Substitutions in a minibinder designed against the toxin RelE

The target is the addiction module toxin RelE from the Terrabacteria group.

Target sequence: MRIRWTTPARQDLARHHDYIAKDDPDAAERVEAAIAEAVERLADYPHRGRPGQRVGTRELVIADFPTYIVVYRVTETEVRITRIWHGRQSRSRN

Starting binder sequence: NREAIIRYIISLEKRIRKARKKLREVKKKGKGKDKKKKKKEIKAILRKLRALNYLLDQFIEALQDQ

Predicted structure:
Amino acid sequence: MRIRWTTPARQDLARHHDYIAKDDPDAAERVEAAIAEAVERLADYPHRGRPGQRVGTRELVIADFPTYIVVYRVTETEVRITRIWHGRQSRSRN
Amino acid sequence: NREAIIRYIISLEKRIRKARKKLREVKKKGKGKDKKKKKKEIKAILRKLRALNYLLDQFIEALQDQ
Repeated sequence: MRIRWTTPARQDLARHHDYIAKDDPDAAERVEAAIAEAVERLADYPHRGRPGQRVGTRELVIADFPTYIVVYRVTETEVRITRIWHGRQSRSRN
Repeated sequence: NREAIIRYIISLEKRIRKARKKLREVKKKGKGKDKKKKKKEIKAILRKLRALNYLLDQFIEALQDQ
């Protein structure tokens, strides 16, 4: 199944890479590669992620860097990558 | 935001060239040394190149869909 990166998802990846790379370029490349590999595998395993917060979306947690989550949709013809979040998975309470 | 994406593509191309250069250096360096360590380093560089080339292809393709 074809993978399509939306504009927001591409911007998200670039922003995450730049943010990490200013302090640790090697870590930035490891996170980048992990995300790319995980997204590439969705072509063969499009339902690998969990159901997302919005109806019709799915979320793939990046195993080696679990603060990163790929948000995507599965259509009839493609896997559409919509966002890449960085870690709001812990809940901070007052 | 087409300029930020283009800038990232240029960065991918530069990092691919740098990784290919490093791969050539590792293949030459330490011939006859710890073969297991050298093989592991080569595999890591190849994995990086695969990811960078994949991203480059995807990001270039997305520009052409506009």

All structures and binding effects described here are computed, not measured.

In the first mutant, p.Arg47Thr, predicted recognition of the target is poorer than in the starting design. Arg47, in the binder's second helix, lies against target Glu37 and forms a salt bridge with it. Threonine is short and uncharged and keeps no stable contact, which probably explains the decline. The starting sequence remains the working design.

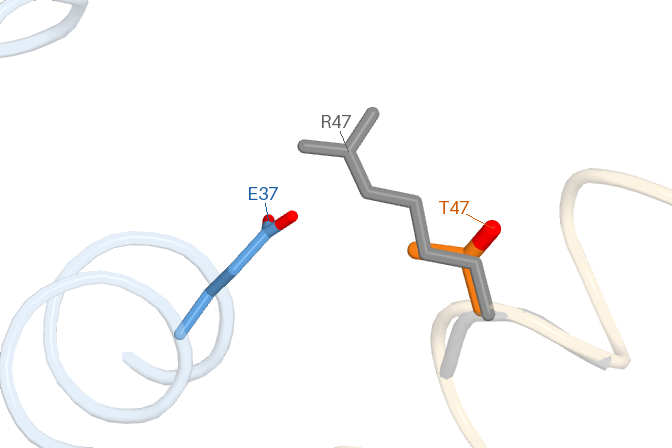
The p.Arg47Thr site near target Glu37, with the old side chain gray, the new one orange and target residues blue, as in every close-up. Throughout, dashed lines are the polar contacts of just the one model drawn; some don't hold up in repeat predictions, and the text doesn't count them.

What p.Tyr8Ile does to predicted binding, relative to the working design, is improve it. Tyr8, in the first helix, touches target Leu13, Ala14 and His17 and hydrogen-bonds to Glu32, whereas isoleucine rests against Gln11 and Ala14. Elsewhere, binder Ile5 loses target Gln11, binder Phe59 loses Leu13, and binder Lys48 loses its salt bridge to Glu29. These losses do not account for a gain, though a compact aliphatic group may sit more comfortably between the helices than a phenol ring. The substitution is carried forward.

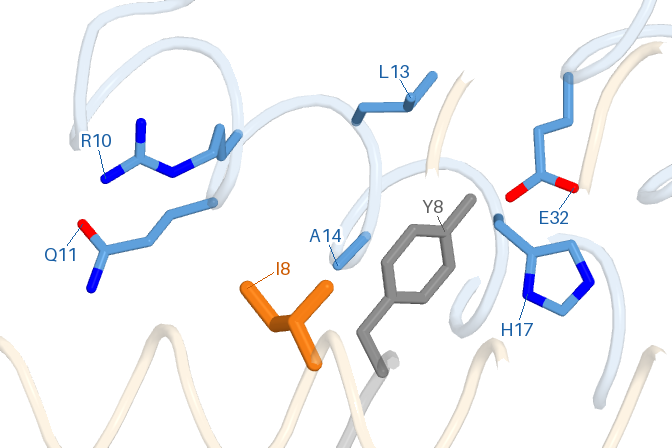
The p.Tyr8Ile substitution with target Arg10, Gln11, Leu13, Ala14, His17 and Glu32.

Once p.Leu52His is introduced, the binder is predicted to hold the target much more loosely than the working design does. Leu52, in the second helix, only grazes target Glu32. Histidine hydrogen-bonds to that glutamate and binder Lys48 regains its salt bridge to target Glu29, while binder Ile8 loses target Gln11. The contacts do not readily explain so large a drop, and the mutant is set aside.

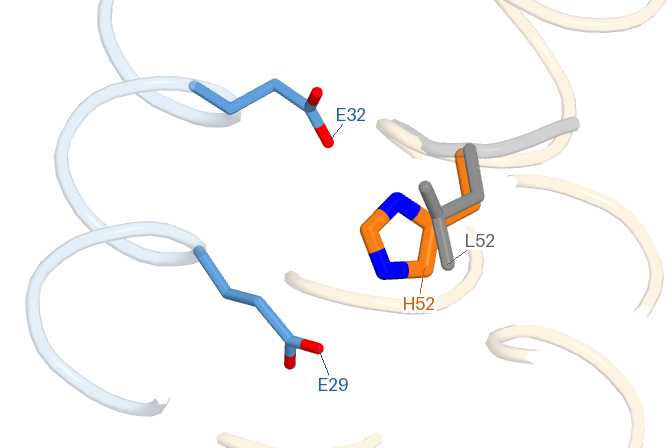
The p.Leu52His substitution beside target Glu29 and Glu32.

With p.Ala4Tyr in place, modelled binding is far weaker than for the working design. Ala4, early in the first helix, makes only marginal contact with target Gln11. Tyrosine leans against this glutamine, but binder Ile8 loses it, suggesting that the large ring crowds an existing contact. Alanine is retained.

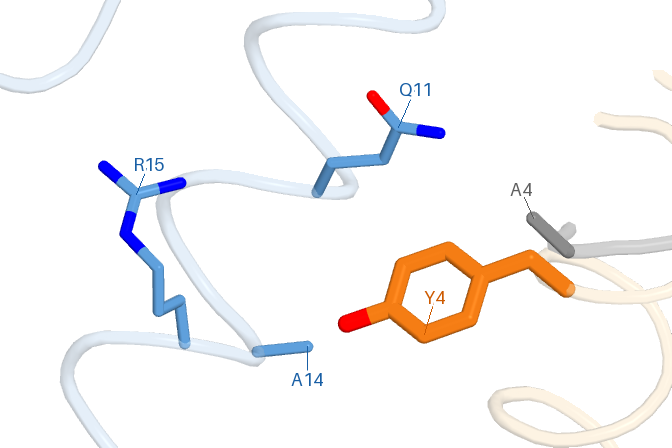
The p.Ala4Tyr substitution with Gln11, Ala14 and Arg15 of the target.

In the p.Leu52Lys mutant, computed recognition of the target is improved over the working design. Where leucine merely brushes target Glu32, lysine forms a salt bridge with Glu29, and binder Asp65 also pairs with target Arg2. A flexible, positively charged side chain plausibly suits this acidic patch better than nonpolar leucine or the rigid, mostly neutral histidine. Lys52 joins Ile8 in the working design.

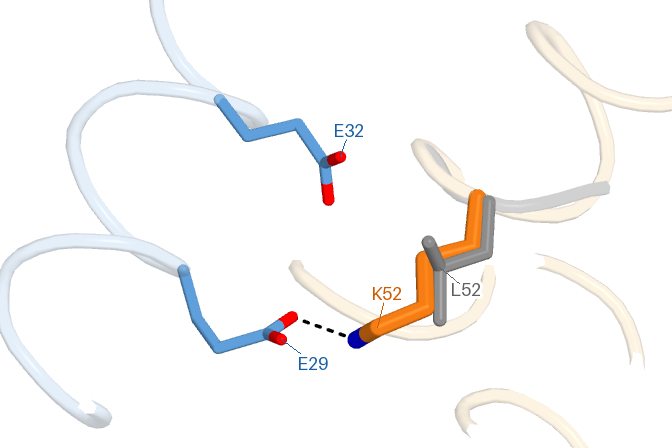
The p.Leu52Lys substitution facing target Glu29 and Glu32.

What p.Ile8Val, p.Arg15Lys, p.Leu55Val and p.Phe59Tyr together do to predicted binding is reduce it sharply. The mutant cannot be placed reliably on the target, so its contacts are unknown. In the working design, Ile8 touches target Gln11 and Ala14, and Arg15, also in the first helix, engages His17, Glu29 and Glu32. In the second helix, Leu55 nestles among target Trp5, Leu13, Glu32 and Ala36, and Phe59 meets Trp5 and Arg10. The valines may underfill their sites, but no single substitution can be blamed from this mutant, and none is kept.

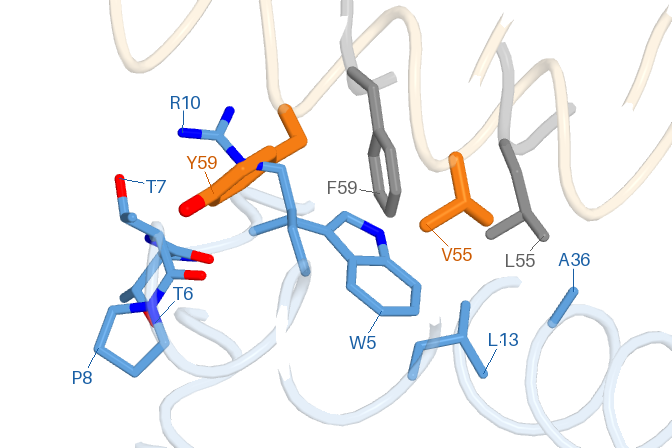
The p.Leu55Val and p.Phe59Tyr substitutions, overlaid on the working design's pose, near target Trp5, Arg10, Leu13 and Ala36.

Once p.Lys48Phe is introduced, the binder is expected to bind about as well as the working design. Lys48, in the second helix, lies against target Glu29, and phenylalanine extends that contact to Arg30 and Ala33. The broader nonpolar contact may be offset by removing a positive charge beside a glutamate. The working design is unchanged.

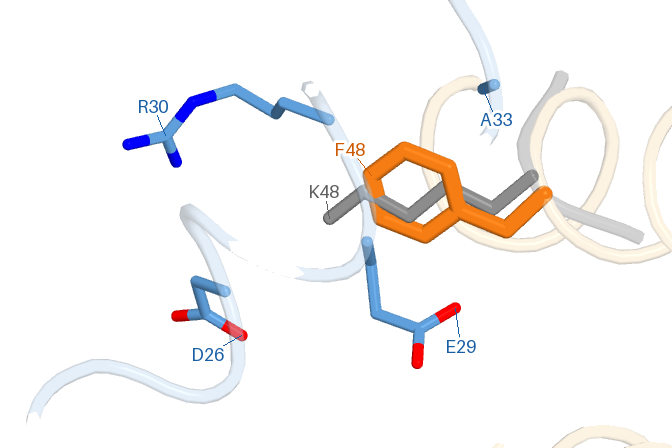
The p.Lys48Phe substitution with target Asp26, Glu29, Arg30 and Ala33.

With p.Tyr54Ile, p.Leu55Gly, p.Gln58Phe and p.Phe59Pro in place, predicted binding is much weaker than for the working design, and no trustworthy complex emerges. In the working design, Tyr54 rests against target Glu40, and Leu55, Gln58 and Phe59 gather around target Trp5. Glycine removes the side chain at the center of this cluster, and both glycine and proline tend to destabilize helices. Damage to the packing and to the second helix is therefore plausible, and the set is discarded.

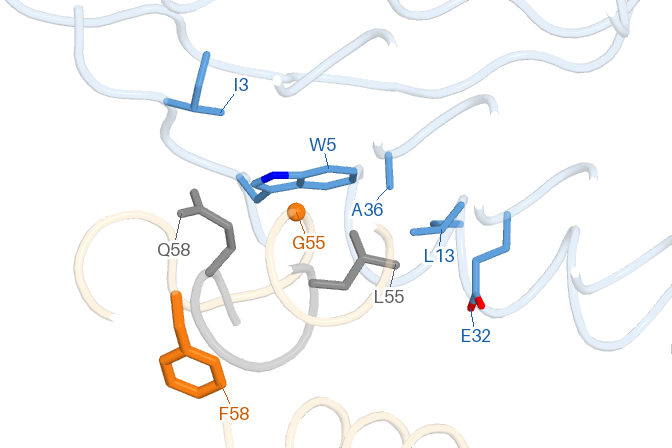
The p.Gln58Phe and p.Leu55Gly substitutions, overlaid on the working design's pose, with target Ile3, Trp5, Leu13, Glu32 and Ala36.

In the mutant combining p.Leu12Phe, p.Arg15Gln, p.Arg47Tyr and p.Tyr54Leu, modelled recognition is far poorer than in the working design, with no dependable binding geometry. Beforehand, Leu12 in the first helix skims target Glu32 and Tyr54 contacts Glu40. Arg15 forms salt bridges with target Glu29 and Glu32, and Arg47 with Glu37. Neutral replacements cannot preserve these ion pairs, which may matter most, although the effects are not separated. None is carried forward.

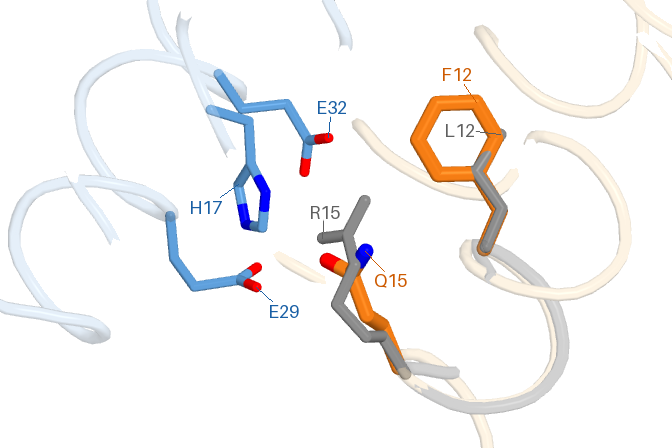
The p.Arg15Gln and p.Leu12Phe substitutions, overlaid on the working design's pose, near target His17, Glu29 and Glu32.

What p.Arg15Lys alone does to computed binding, relative to the working design, is reduce it greatly. Like arginine, lysine lies against target His17 and hydrogen-bonds to it, but it pairs with Asp18 in place of Glu29 and Glu32. New contacts of binder Ile8, Arg47 and Lys52 with target Arg10, Ala33 and Glu32, respectively, do not compensate. Positive charge thus seems insufficient here, perhaps because the broad guanidinium group of arginine can span partners that a single amine cannot. Arg15 is retained.

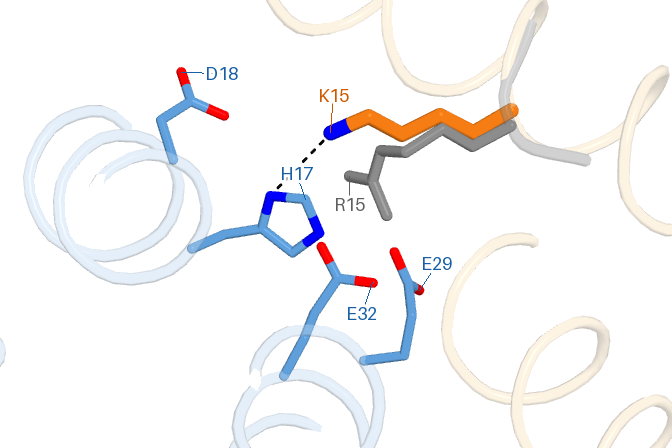
The p.Arg15Lys substitution among target His17, Asp18, Glu29 and Glu32.

Once p.Arg47Gly, p.Arg50Leu, p.Lys52Arg and p.Leu55Gln are introduced, the binder is predicted to bind far more loosely, and its position on the target becomes uncertain. In the working design, Arg47, Arg50 and Lys52 of the second helix pair with target Glu37, Glu40 and Glu29, respectively. The mutant removes the charges at 47 and 50 and puts a polar amide where Leu55 meets target Trp5 and Leu13. Either change could be costly, and Arg52 cannot be judged in this company. The working design stands.

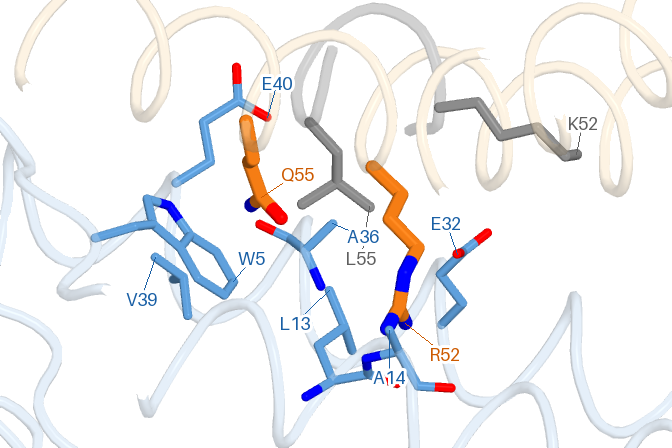
The p.Leu55Gln and p.Lys52Arg substitutions, overlaid on the working design's pose, with target Trp5, Leu13, Glu32, Ala36 and Glu40.

With p.Ile5Leu, p.Lys40Ala, p.Glu41Arg and p.Lys48Phe in place, predicted binding is stronger than for the working design. In the first helix, Leu5 keeps the isoleucine's contact with target Arg10 but not that with Thr7. Positions 40 and 41, in the second helix, have no lasting target contact before or after, and Phe48 again spreads from target Glu29 to Arg30 and Ala33. Binder Ile8 gains contact with target Arg10, and binder Lys52 adds a salt bridge to Glu32. Since p.Lys48Phe alone makes little difference, the gain presumably requires some of the other substitutions, but none can be credited individually. All four enter the working design.

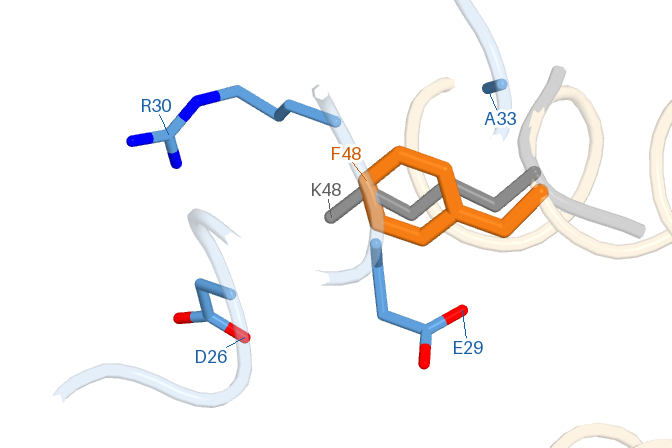
The p.Lys48Phe substitution of this combined mutant, with target Asp26, Glu29, Arg30 and Ala33.

In the p.Asn1Asp mutant, computed recognition is roughly equal to that of the working design. Both side chains, in the loop at the binder's amino terminus, make only glancing contact with target Thr7. The added negative charge apparently finds no partner at this edge of the interface, and Asn1 stays.

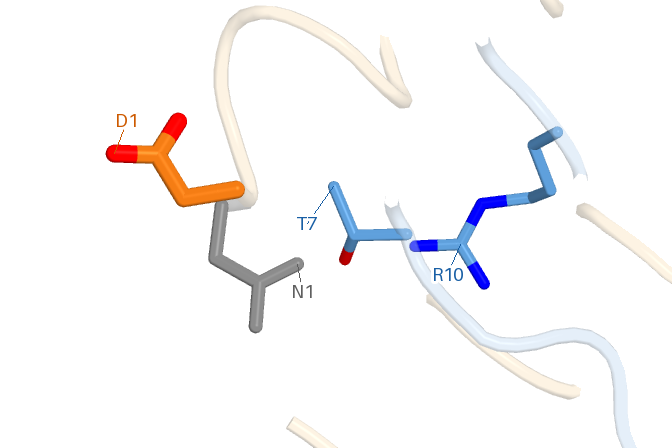
The p.Asn1Asp substitution near target Thr7 and Arg10.

What p.Asn1Tyr, p.Phe48Tyr, p.Phe59Trp and p.Ala62Asn do to modelled binding is lower it substantially from that of the working design. Tyr1 grazes target Gln11 instead of Thr7, and Tyr48 keeps Arg30 but loses Glu29 and Ala33. Trp59 adds target Leu13 to Trp5 and Arg10, while Asn62, late in the second helix, brushes Trp5 as well as Arg10. Binder Arg15 and Lys52 make additional contact with target Glu29, but binder Ile8 loses Arg10 and binder Asp65 loses its salt bridge to Arg2. The larger side chains may shift the binder from its fit, though the cause is not isolated. The set is dropped.

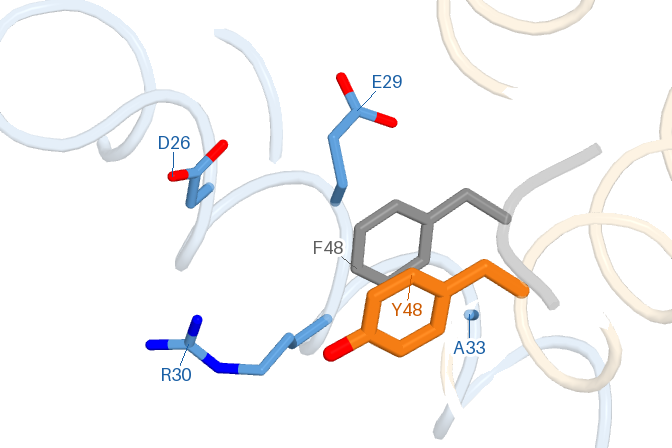
The p.Phe48Tyr substitution with target Asp26, Glu29, Arg30 and Ala33.

Once p.Arg15Gly is introduced, the binder is expected to bind much more loosely than the working design, and no reliable arrangement of the complex is found. Glycine has no side chain to replace the arginine's hydrogen bond to target His17 or its salt bridges to Glu29 and Glu32, and it may also loosen the first helix. Together with the lysine result, this suggests that Arg15 is an anchor. It is again retained.

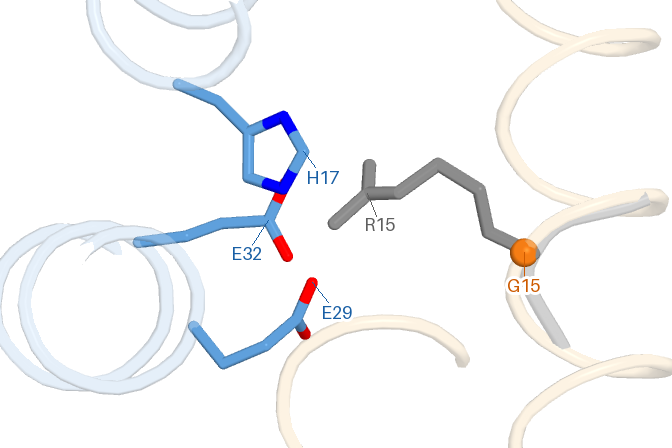
The p.Arg15Gly substitution, overlaid on the working design's pose, near target His17, Glu29 and Glu32.

With p.Ala4His, p.Arg47Lys, p.Phe48Asn and p.Gln58Leu in place, computed binding is far weaker than for the working design. His4 presses against target Gln11, as tyrosine does at this position. Lys47 keeps the salt bridge to target Glu37 but loses Ala33, Asn48 retains only Glu29, and Leu58 just skims Ile3 and Trp5 where glutamine rests against Trp5. Salt bridges from binder Lys52 to target Glu32, and from binder Glu61 and Asp65 to target Arg2, also disappear. The decline may reflect these scattered losses, and nothing is adopted.

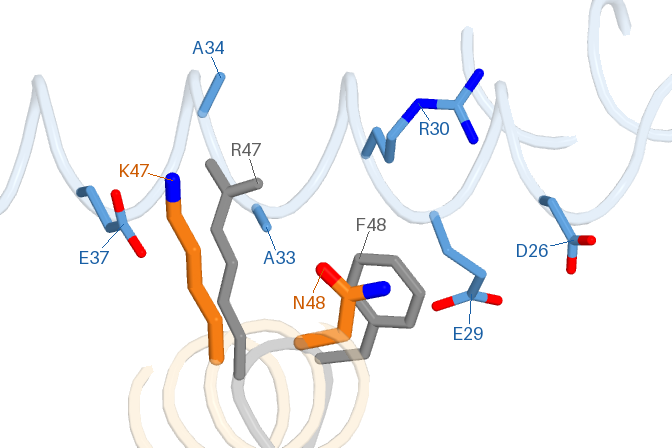
The p.Phe48Asn and p.Arg47Lys substitutions with target Glu29, Arg30, Ala33 and Glu37.

In the mutant carrying p.Leu5Arg, p.Ala51Met, p.Lys52Met and p.Gln58Met, predicted recognition is much poorer than in the working design, and the modelled placement is unreliable. Arginine brings a like charge to where Leu5 meets target Arg10, and methionine adds bulk where Ala51, in the second helix, sits against target Ala33. Met52 cannot keep the lysine's salt bridges to target Glu29 and Glu32, and Met58 alters a contact with target Trp5. Repulsion, crowding and lost ion pairs could all contribute, and the mutant is not kept.

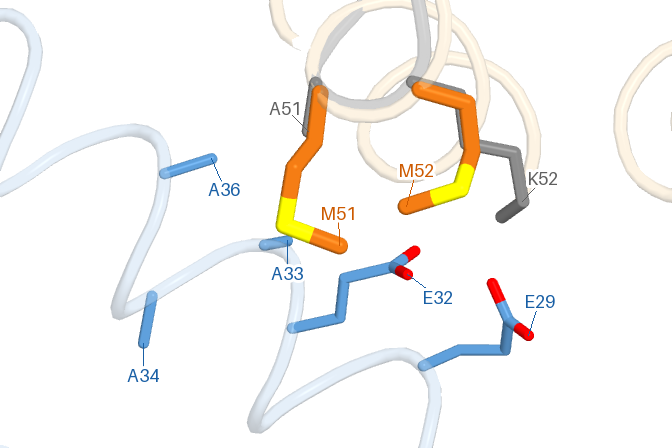
The p.Ala51Met and p.Lys52Met substitutions, overlaid on the working design's pose, with target Glu29, Glu32, Ala33 and Ala36.

The best design overall carries p.Ile5Leu, p.Tyr8Ile, p.Lys40Ala, p.Glu41Arg, p.Lys48Phe and p.Leu52Lys. It is predicted to bind far better than the starting design, and its interface is modelled with confidence.

Final binder sequence: NREALIRIIISLEKRIRKARKKLREVKKKGKGKDKKKKKARIKAILRFLRAKNYLLDQFIEALQDQ

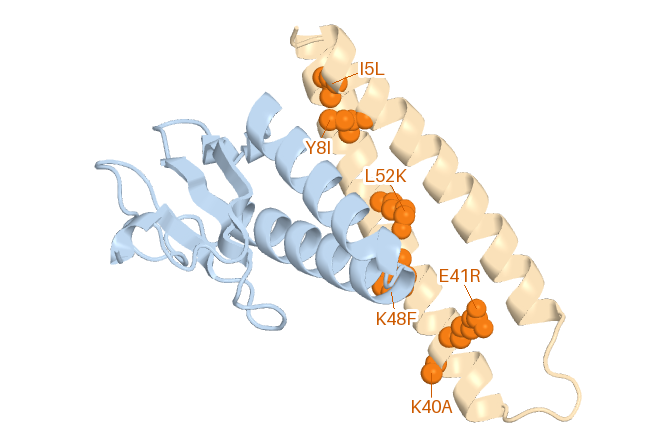
The final complex, with the target pale blue, the binder pale orange and side chains that differ from the start shown as orange spheres.

For this target, the predictions favor positive side chains along its acidic helix: arginine specifically at binder position 15 for His17, Glu29 and Glu32, lysine at 52 for the same glutamates, and arginine at 47 for Glu37. They also favor compact aliphatic residues facing target Arg10 and Gln11, with isoleucine preferred to tyrosine at binder position 8 and leucine accommodated at 5.

The best model further relies on binder Leu55, Gln58 and Phe59 around target Trp5, Ala51 against target Ala33, Tyr54 against target Glu40, and Glu61 and Asp65 paired with target Arg2. These positions are changed only in combinations or not at all, so their individual requirements are less certain. Binder position 48 accepts lysine or phenylalanine, and position 1 accepts asparagine or aspartate.

The predictions disfavor replacing binder Arg15, even with lysine, putting threonine at 47 or histidine at 52, and placing a bulky ring at 4. They also argue against changing several interface residues at once in ways that remove salt bridges, thin the nonpolar cluster around target Trp5, or put glycine or proline into a binding helix.